# A nanobody against a Cerasicoccus STAS domain

An arginine stood out from one helix of the target, a STAS domain-containing protein from Cerasicoccus, placing a positive charge beside a largely nonpolar surface. A 114-residue nanobody was modelled against this site and altered one substitution at a time. All complexes were computed, and the binding outcomes drawn from them were predictions rather than measurements.

Target sequence: MSTEHFTVQDLENGRLILLQGQLHAAACGSMNDDLLAVCEETDGPVTFDLGGVSFVASSFLRTVLTVNRAKARDAGFAIINVQPEVKKVFKMAGLWDALGMSKTN

Starting nanobody: QVQLQESGGGLVQAGGSLRLSCAASGSSISDAIVGWYRQAPGKQREFVAISFDGLELYAGSVKGRFTISRDNAKNTVYLQMNSLEPEDTAVYYCNVFIDLESYWGQGTQVTVSA

Co-folded model of the target and the binder:
């Protein structure tokens, strides 16, 4: 599946989701259902690659927490390639430490 | 501007329970990421729990023993702490993240004796 804001890449085990652009509230509104559906249908681990993402709104952080609840215990969930300005948002929201993002960034 | 006031800390014996409260004023916390952090003497502040939109996340060391909750009508965040251990001794801070800004309370002391 591919949208304006993400592309899905199948791996031997799980999926890599390459997100891109500025993930402000409107972008999250248009992509959230599709993104969550991809994560739900994936039997293996899910990785978000934020290398193409220059901005995130609070609504994207909600999506991250939703996927983390669904995937982290059993299959796995990771976030990689976070840009410096986006890292600041994750840190200010408390999610950088809460999600162990230092391990993958 | 958001202002936060923690309460409910104190001295408790190991195995006991405490409930911390954090009253917010200046803005509604309904759309906020709310959380609890703690800092023991000589250590860096560490994550304890976060709540956002019905989703919750806990540090591994407190999972199963601590519960974060909120009452949006009272604009208040809670931390129920059960099965307390001496290692839980710290100053506990309430945190609210809203509109891309982070607000902190002054902290409340929790001391767990052996």
């Amino acid at each position: 599946m591919s949208t304006e804001h993400f592309t899905v890449q199948d791996l031997e085990n799980g999926r890599l989701i390459l997100l891109q652009g500025q993930l402000h509230a409107a972008a999250c509104g248009s992509m959230n259902d599709d993104l969550l559906a991809v994560c739900e249908e994936t039997d293996g681990p899910v990785t978000f690659d934020l290398g193409g993402v220059s901005f995130v709104a609070s609504s994207f952080l909600r999506t991250v927490l939703t996927v983390n609840r669904a995937k982290a215990r059993d299959a796995g969930f990771a976030i990689i390639n976070v840009q410096p300005e986006v890292k600041k948002v994750f840190k200010m929201a408390g999610l950088w430490d809460a999600l162990g993002m230092s391990k993958t960034n | 501007q958001v202002q936060l006031q923690e309460s409910g800390g104190g001295l408790v014996q190991a195995g006991g329970s405490l409930r911390l409260s954090c009253a917010a004023s200046g803005s509604s916390i309904s759309d906020a990421i709310v959380g609890w952090y703690r800092q023991a003497p000589g250590k860096q502040r560490e994550f304890v729990a976060i709540s956002f939109d019905g989703l919750e996340l806990y540090a591994g060391s407190v999972k199963g023993r601590f519960t974060i909750s909120r009452d949006n009508a009272k604009n208040t965040v809670y931390l129920q702490m059960n099965s307390l251990e001496p290692e839980d001794t710290a100053v506990y801070y309430c945190n609210v993240f809203i509109d891309l800004e982070s607000y902190w309370g002054q902290g409340t002391q929790v001391t767990v004796s052996a």

Residues were numbered sequentially along each chain, not by an antibody convention. The nanobody's CDR2 lay against the helix carrying that arginine, R62, while CDR3 met target F55, M92 and A93. Each design was compared with the baseline, the best design up to that point.

## The CDR3 contacts

The substitution L100G removed the side chain of a CDR3 leucine that rested on target F55. The binder ended up with weaker predicted binding, and the baseline was kept. No reliable pose emerged, but glycine presumably left the phenylalanine ring uncovered and made the loop more flexible.

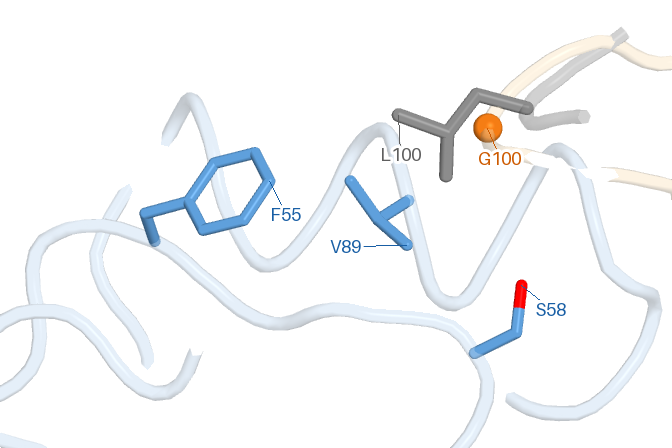
L100G is shown with the old side chain in gray, the new residue in orange, and target F55, S58 and V89 in blue. Each close-up shows one of several predicted models, with close polar atoms joined by dashes; only those that persist from model to model count as bonds in the text.

F97I replaced the CDR3 phenylalanine that lay against target M92 and A93. According to the structural model, it greatly decreased binding, and it was discarded. The complex could not be placed with confidence. A branched aliphatic side chain probably could not reproduce the broad, flat face of the ring.

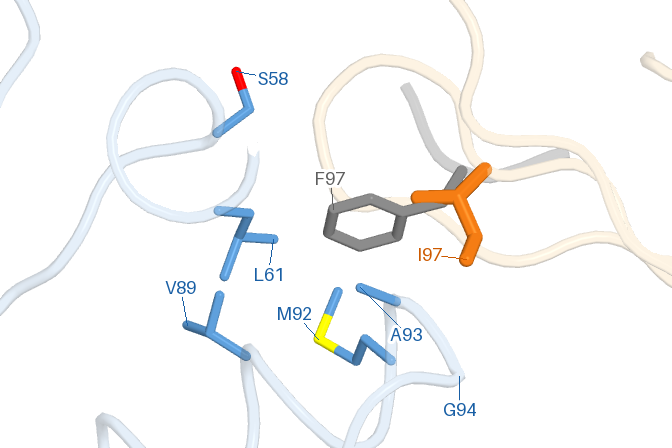
F97I is shown with target residues including L61, V89, M92 and A93.

## CDR2 and the arginine-bearing helix

L55T put a small polar residue in place of the CDR2 leucine that touched target L65, T66 and R69. In this variant, the predicted association was weaker than in the baseline, so leucine stayed. The new contacts were uncertain, though threonine may have offered too little nonpolar surface to span those helical turns.

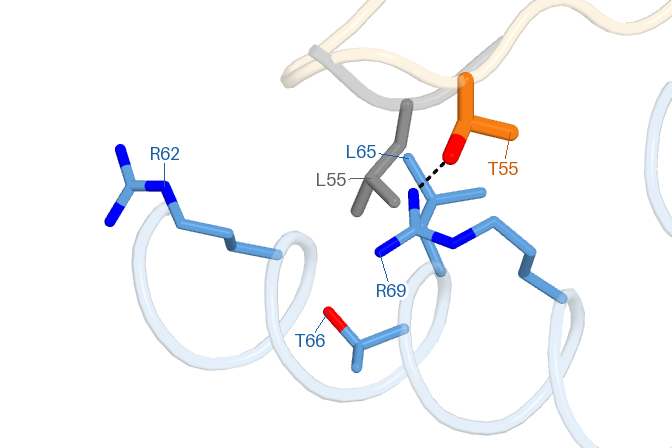
L55T is shown beside target R62, L65, T66 and R69.

D53F introduced an aromatic ring where the binder's aspartate leaned on target R62 and formed a salt bridge with it. The computed consequence was greatly weakened binding, and the design was dropped. No dependable structure resulted. Although aromatic rings can stack on arginine, the charge pair was apparently worth more here.

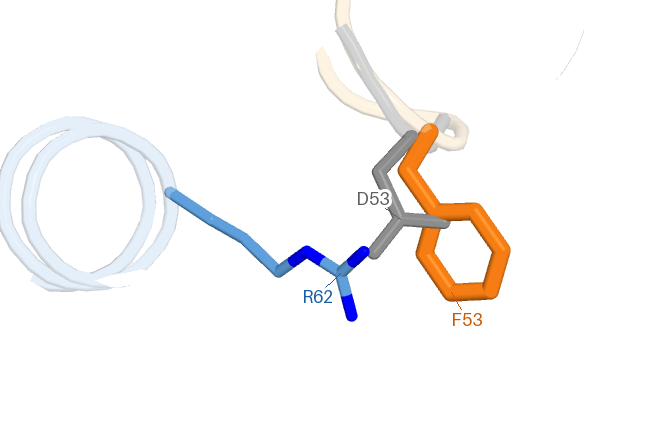
D53F is shown beside target R62.

L55H placed an imidazole ring where the binder's leucine met target L65, T66 and R69. The point to note was that it weakened the predicted interaction, leaving the baseline unchanged. Its pose was unresolved, but the flatter, more polar histidine plausibly suited target L65 and the hydrocarbon stem of R69 less well.

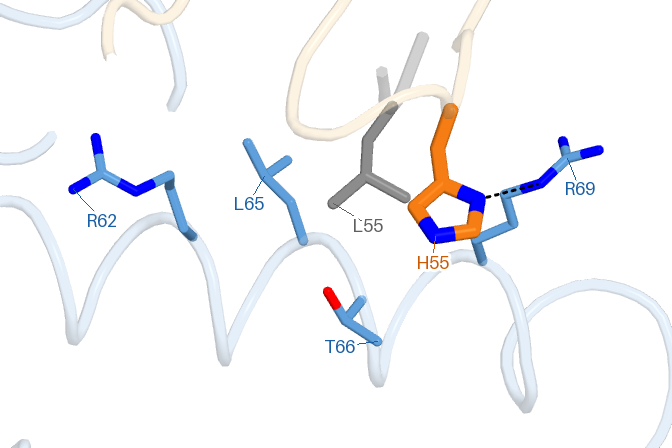
L55H is shown with target R62, L65, T66 and R69.

## The nonpolar surface beside the helix

I50Q gave an amide to the CDR2 position whose isoleucine sat against target G94 and L95. The binder ended up binding far worse in the prediction, and isoleucine was retained. The modelling settled on no clear arrangement. An amide pressed against this surface would probably have lost its water without finding replacement hydrogen bonds.

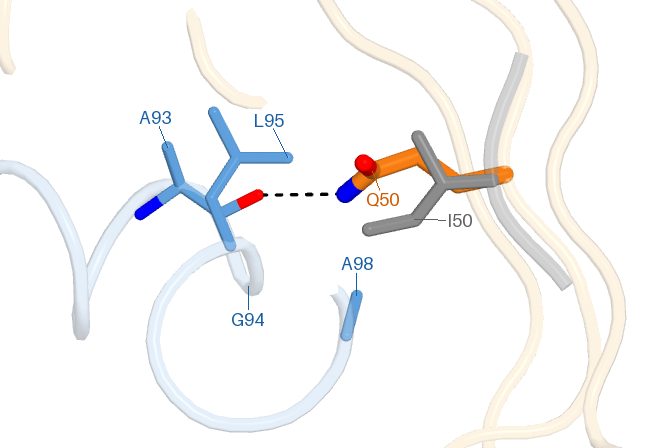
I50Q is shown with target A93, G94, L95 and A98.

L100V shortened the CDR3 leucine that contacted target F55 while keeping the position hydrophobic. According to the model, it sharply decreased binding and was not kept. Valine may have lacked the necessary reach, but without a trustworthy pose, contacts could not explain why the loss exceeded that with glycine.

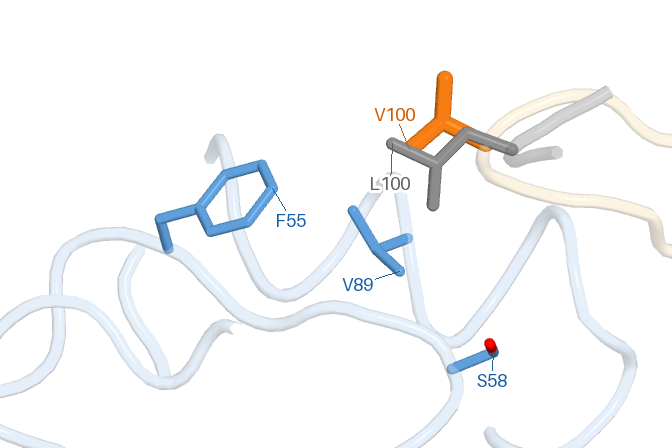
L100V is shown with target F55, S58 and V89.

I50N exchanged the binder's isoleucine over target G94 and L95 for asparagine, a residue of similar size. In this variant, predicted binding was much weaker than in the baseline, which stood. No contacts could be assigned reliably. Since amides of both lengths fared poorly, polarity seemed a likelier cause than size.

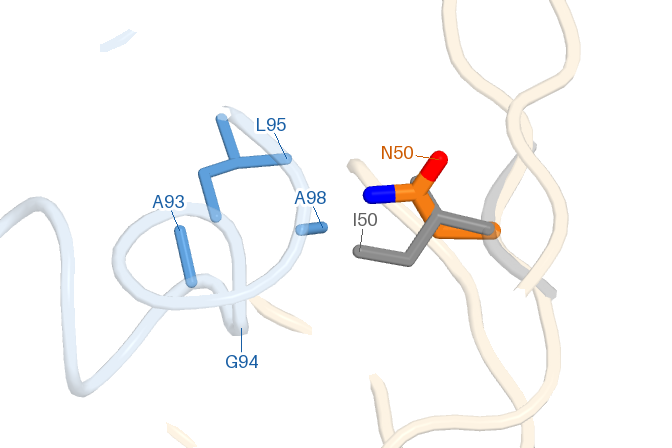
I50N is shown beside target A93, G94, L95 and A98.

## Around target R62 and R69

D53S substituted a small neutral side chain for the binder aspartate paired with target R62. The predicted consequence was weakened binding, so aspartate remained. The geometry was uncertain, but serine and phenylalanine both lacked the negative charge, suggesting that the salt bridge mattered. The milder loss with serine may have reflected its small size and polarity.

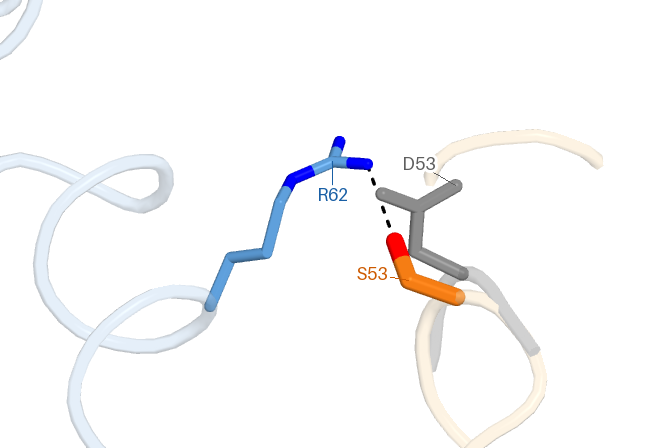
D53S is shown with target R62.

L55E brought a negative charge to the binder position where leucine lay across target L65, T66 and R69. The main finding was a weaker modelled interaction, and the design was set aside. Glutamate lay against R69 and formed a salt bridge with it, but no longer engaged L65 or T66. The new charge pair apparently did not repay the lost packing.

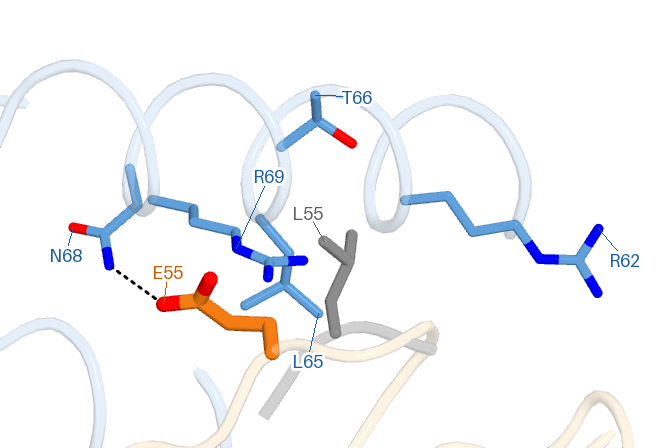
L55E is shown with target R62, L65, T66, N68 and R69.

F52Q replaced the CDR2 ring that rested on target R62 and L65 with a flexible amide. The binder ended up with far poorer predicted binding, and phenylalanine was kept. No convincing complex was obtained. The ring had probably served both neighbours, offering a flat face to the arginine and a nonpolar surface to the leucine.

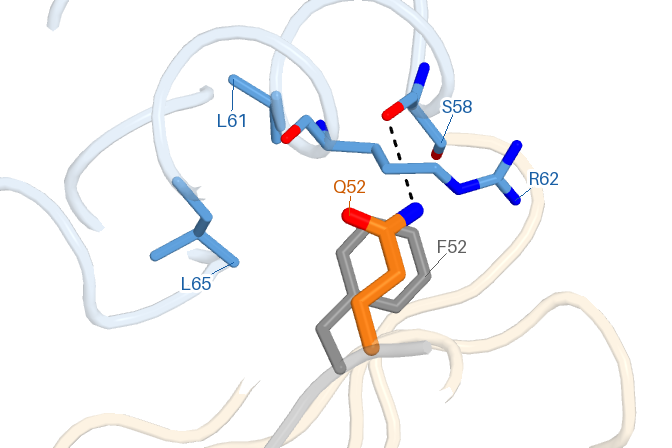
F52Q is shown with target S58, L61, R62 and L65.

## The M92 patch and the CDR2 turn

F97W enlarged the binder's aromatic side chain over target M92 and A93. The structural model indicated a large decrease in binding, and the baseline held. The indole could not be located with confidence. Aromatic character alone seemed insufficient, perhaps because the larger ring system did not fit the available space.

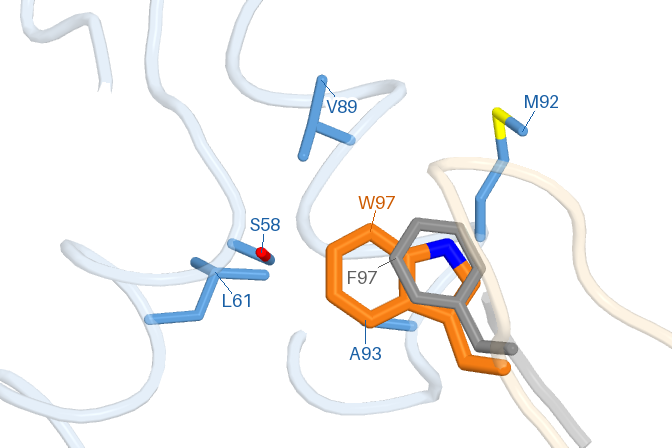
F97W is shown with target S58, L61, V89, M92 and A93.

F97L put leucine, which branches at the same carbon as phenylalanine, in place of that ring on target M92 and A93. In this variant, the computed association was far weaker than in the baseline, and it was rejected. The pose was again uncertain, but the result suggested that a smaller hydrophobic group could not fill the ring's place.

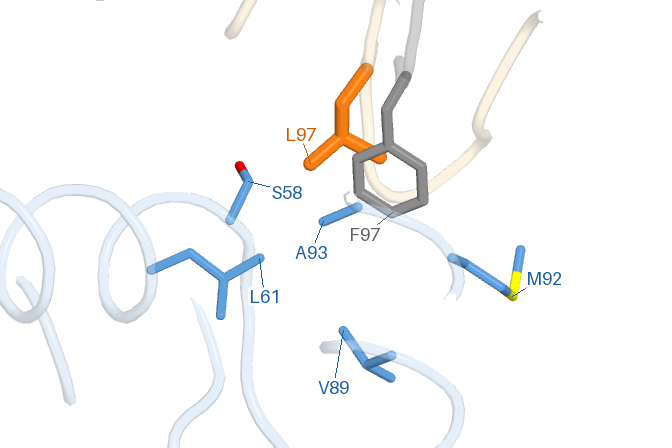
F97L is shown beside target S58, L61, V89, M92 and A93.

G54W added a large side chain to a CDR2 glycine that only grazed target R69. The consequence in the model was weakened binding, so glycine stayed. No reliable contacts were available to explain this. Tryptophan may have crowded the helix, or the turn may have needed a backbone conformation that glycine adopts more easily.

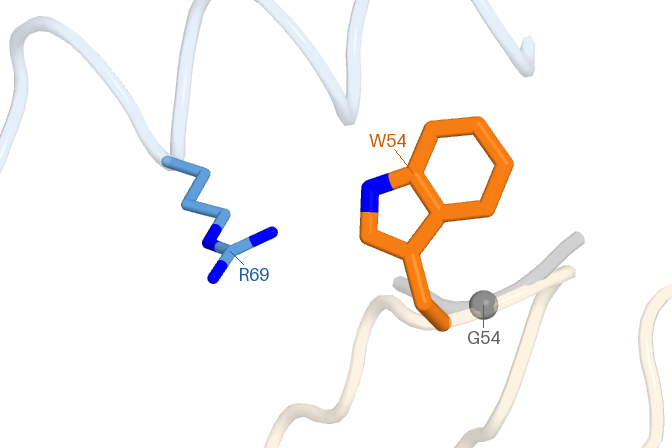
G54W is shown beside target R69.

F97V placed a compact, branched residue where the binder's phenylalanine covered target M92 and A93. The essential result was a greatly weakened predicted interaction, and the baseline was retained. The binding mode remained undefined. Taken with isoleucine, leucine and tryptophan, valine implied a site that selected for both the size and the shape of a phenyl ring.

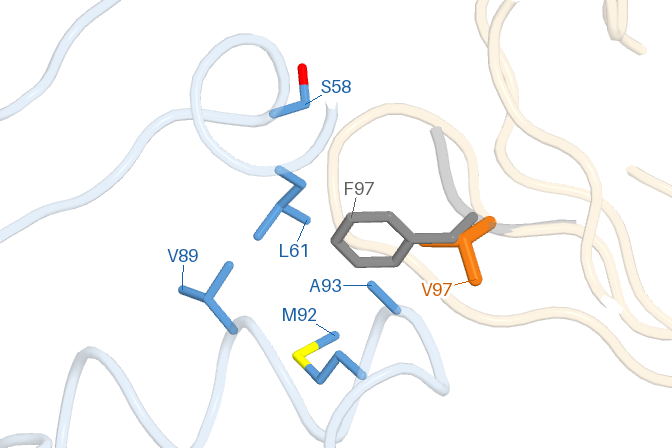
F97V is shown with target S58, L61, V89, M92 and A93.

## The flanks at target F55 and A98

L100M exchanged the CDR3 leucine on target F55 for a longer, unbranched side chain. The binder ended up with far better predicted binding, and this design became the baseline. Methionine kept the contact with F55 and also reached target V89. Its length and flexibility probably let it settle onto nonpolar surface that leucine, valine and glycine could not cover.

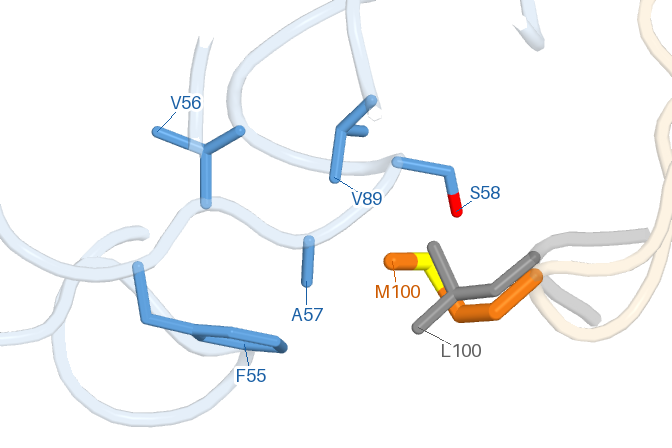
L100M is shown with target F55, V56, A57, S58 and V89.

L57V, made in the baseline carrying M100, shortened the CDR2 leucine that touched target A98 and L99. According to the structural model, it increased binding, and it was carried forward. Valine kept A98 and gave up L99. Elsewhere, binder I33 gained contact with target A93, and binder I50 with target L65 and A98. The smaller side chain may have allowed neighbouring parts of the nanobody to sit closer to the target.

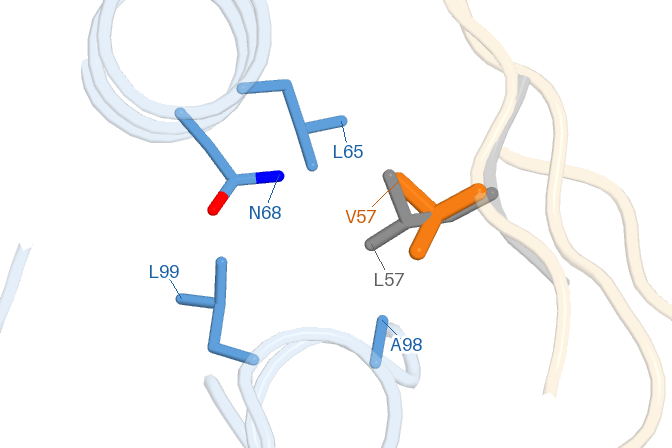
L57V is shown with target L65, N68, A98 and L99.

## The whole interface

The best design was L100M/L57V. It was predicted to bind far better than the starting nanobody, and its interface was modelled with confidence.

Final nanobody: QVQLQESGGGLVQAGGSLRLSCAASGSSISDAIVGWYRQAPGKQREFVAISFDGLEVYAGSVKGRFTISRDNAKNTVYLQMNSLEPEDTAVYYCNVFIDMESYWGQGTQVTVSA

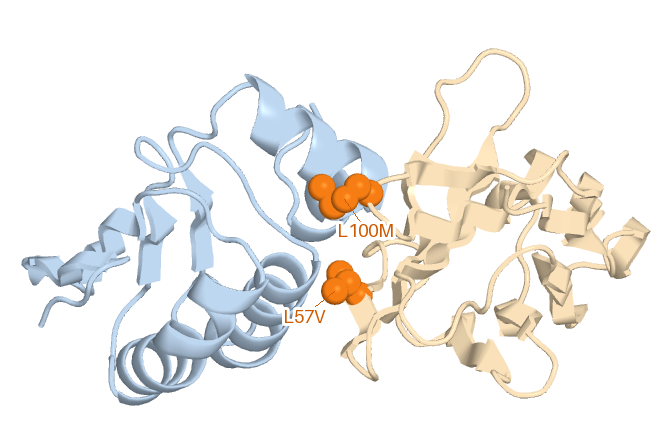
The final complex is shown with the target in pale blue, the binder in pale orange, and the side chains changed by L100M/L57V as orange spheres.

In this complex, binder F52, D53 and L55 ran along the target helix from R62 to R69, and binder I50 lay against target L65, G94 and A98. Framework residue F47 of the binder met target D97 and A98. In CDR3, F97 covered target M92 and A93, while S102 hydrogen-bonded to the backbone of M92. Binder M100 still lay against target V89, although its contact with F55 was no longer evident.

For this target, the predictions favored a closely fitted nonpolar surface on the binder, with an aspartate at position 53 to pair with target R62. The interface appeared to rest on phenylalanines at binder positions 52 and 97, isoleucine at 50 and leucine at 55. On the flanks, the models preferred a long, flexible hydrophobic side chain at 100 and a compact one at 57.

The predictions argued against polar residues at binder positions 50, 52 and 55, even when one formed a new salt bridge. They also disfavored removing the charge at 53, adding bulk at 54, shortening the side chain at 100, and exchanging the phenyl ring at 97 for either an aliphatic group or a larger ring.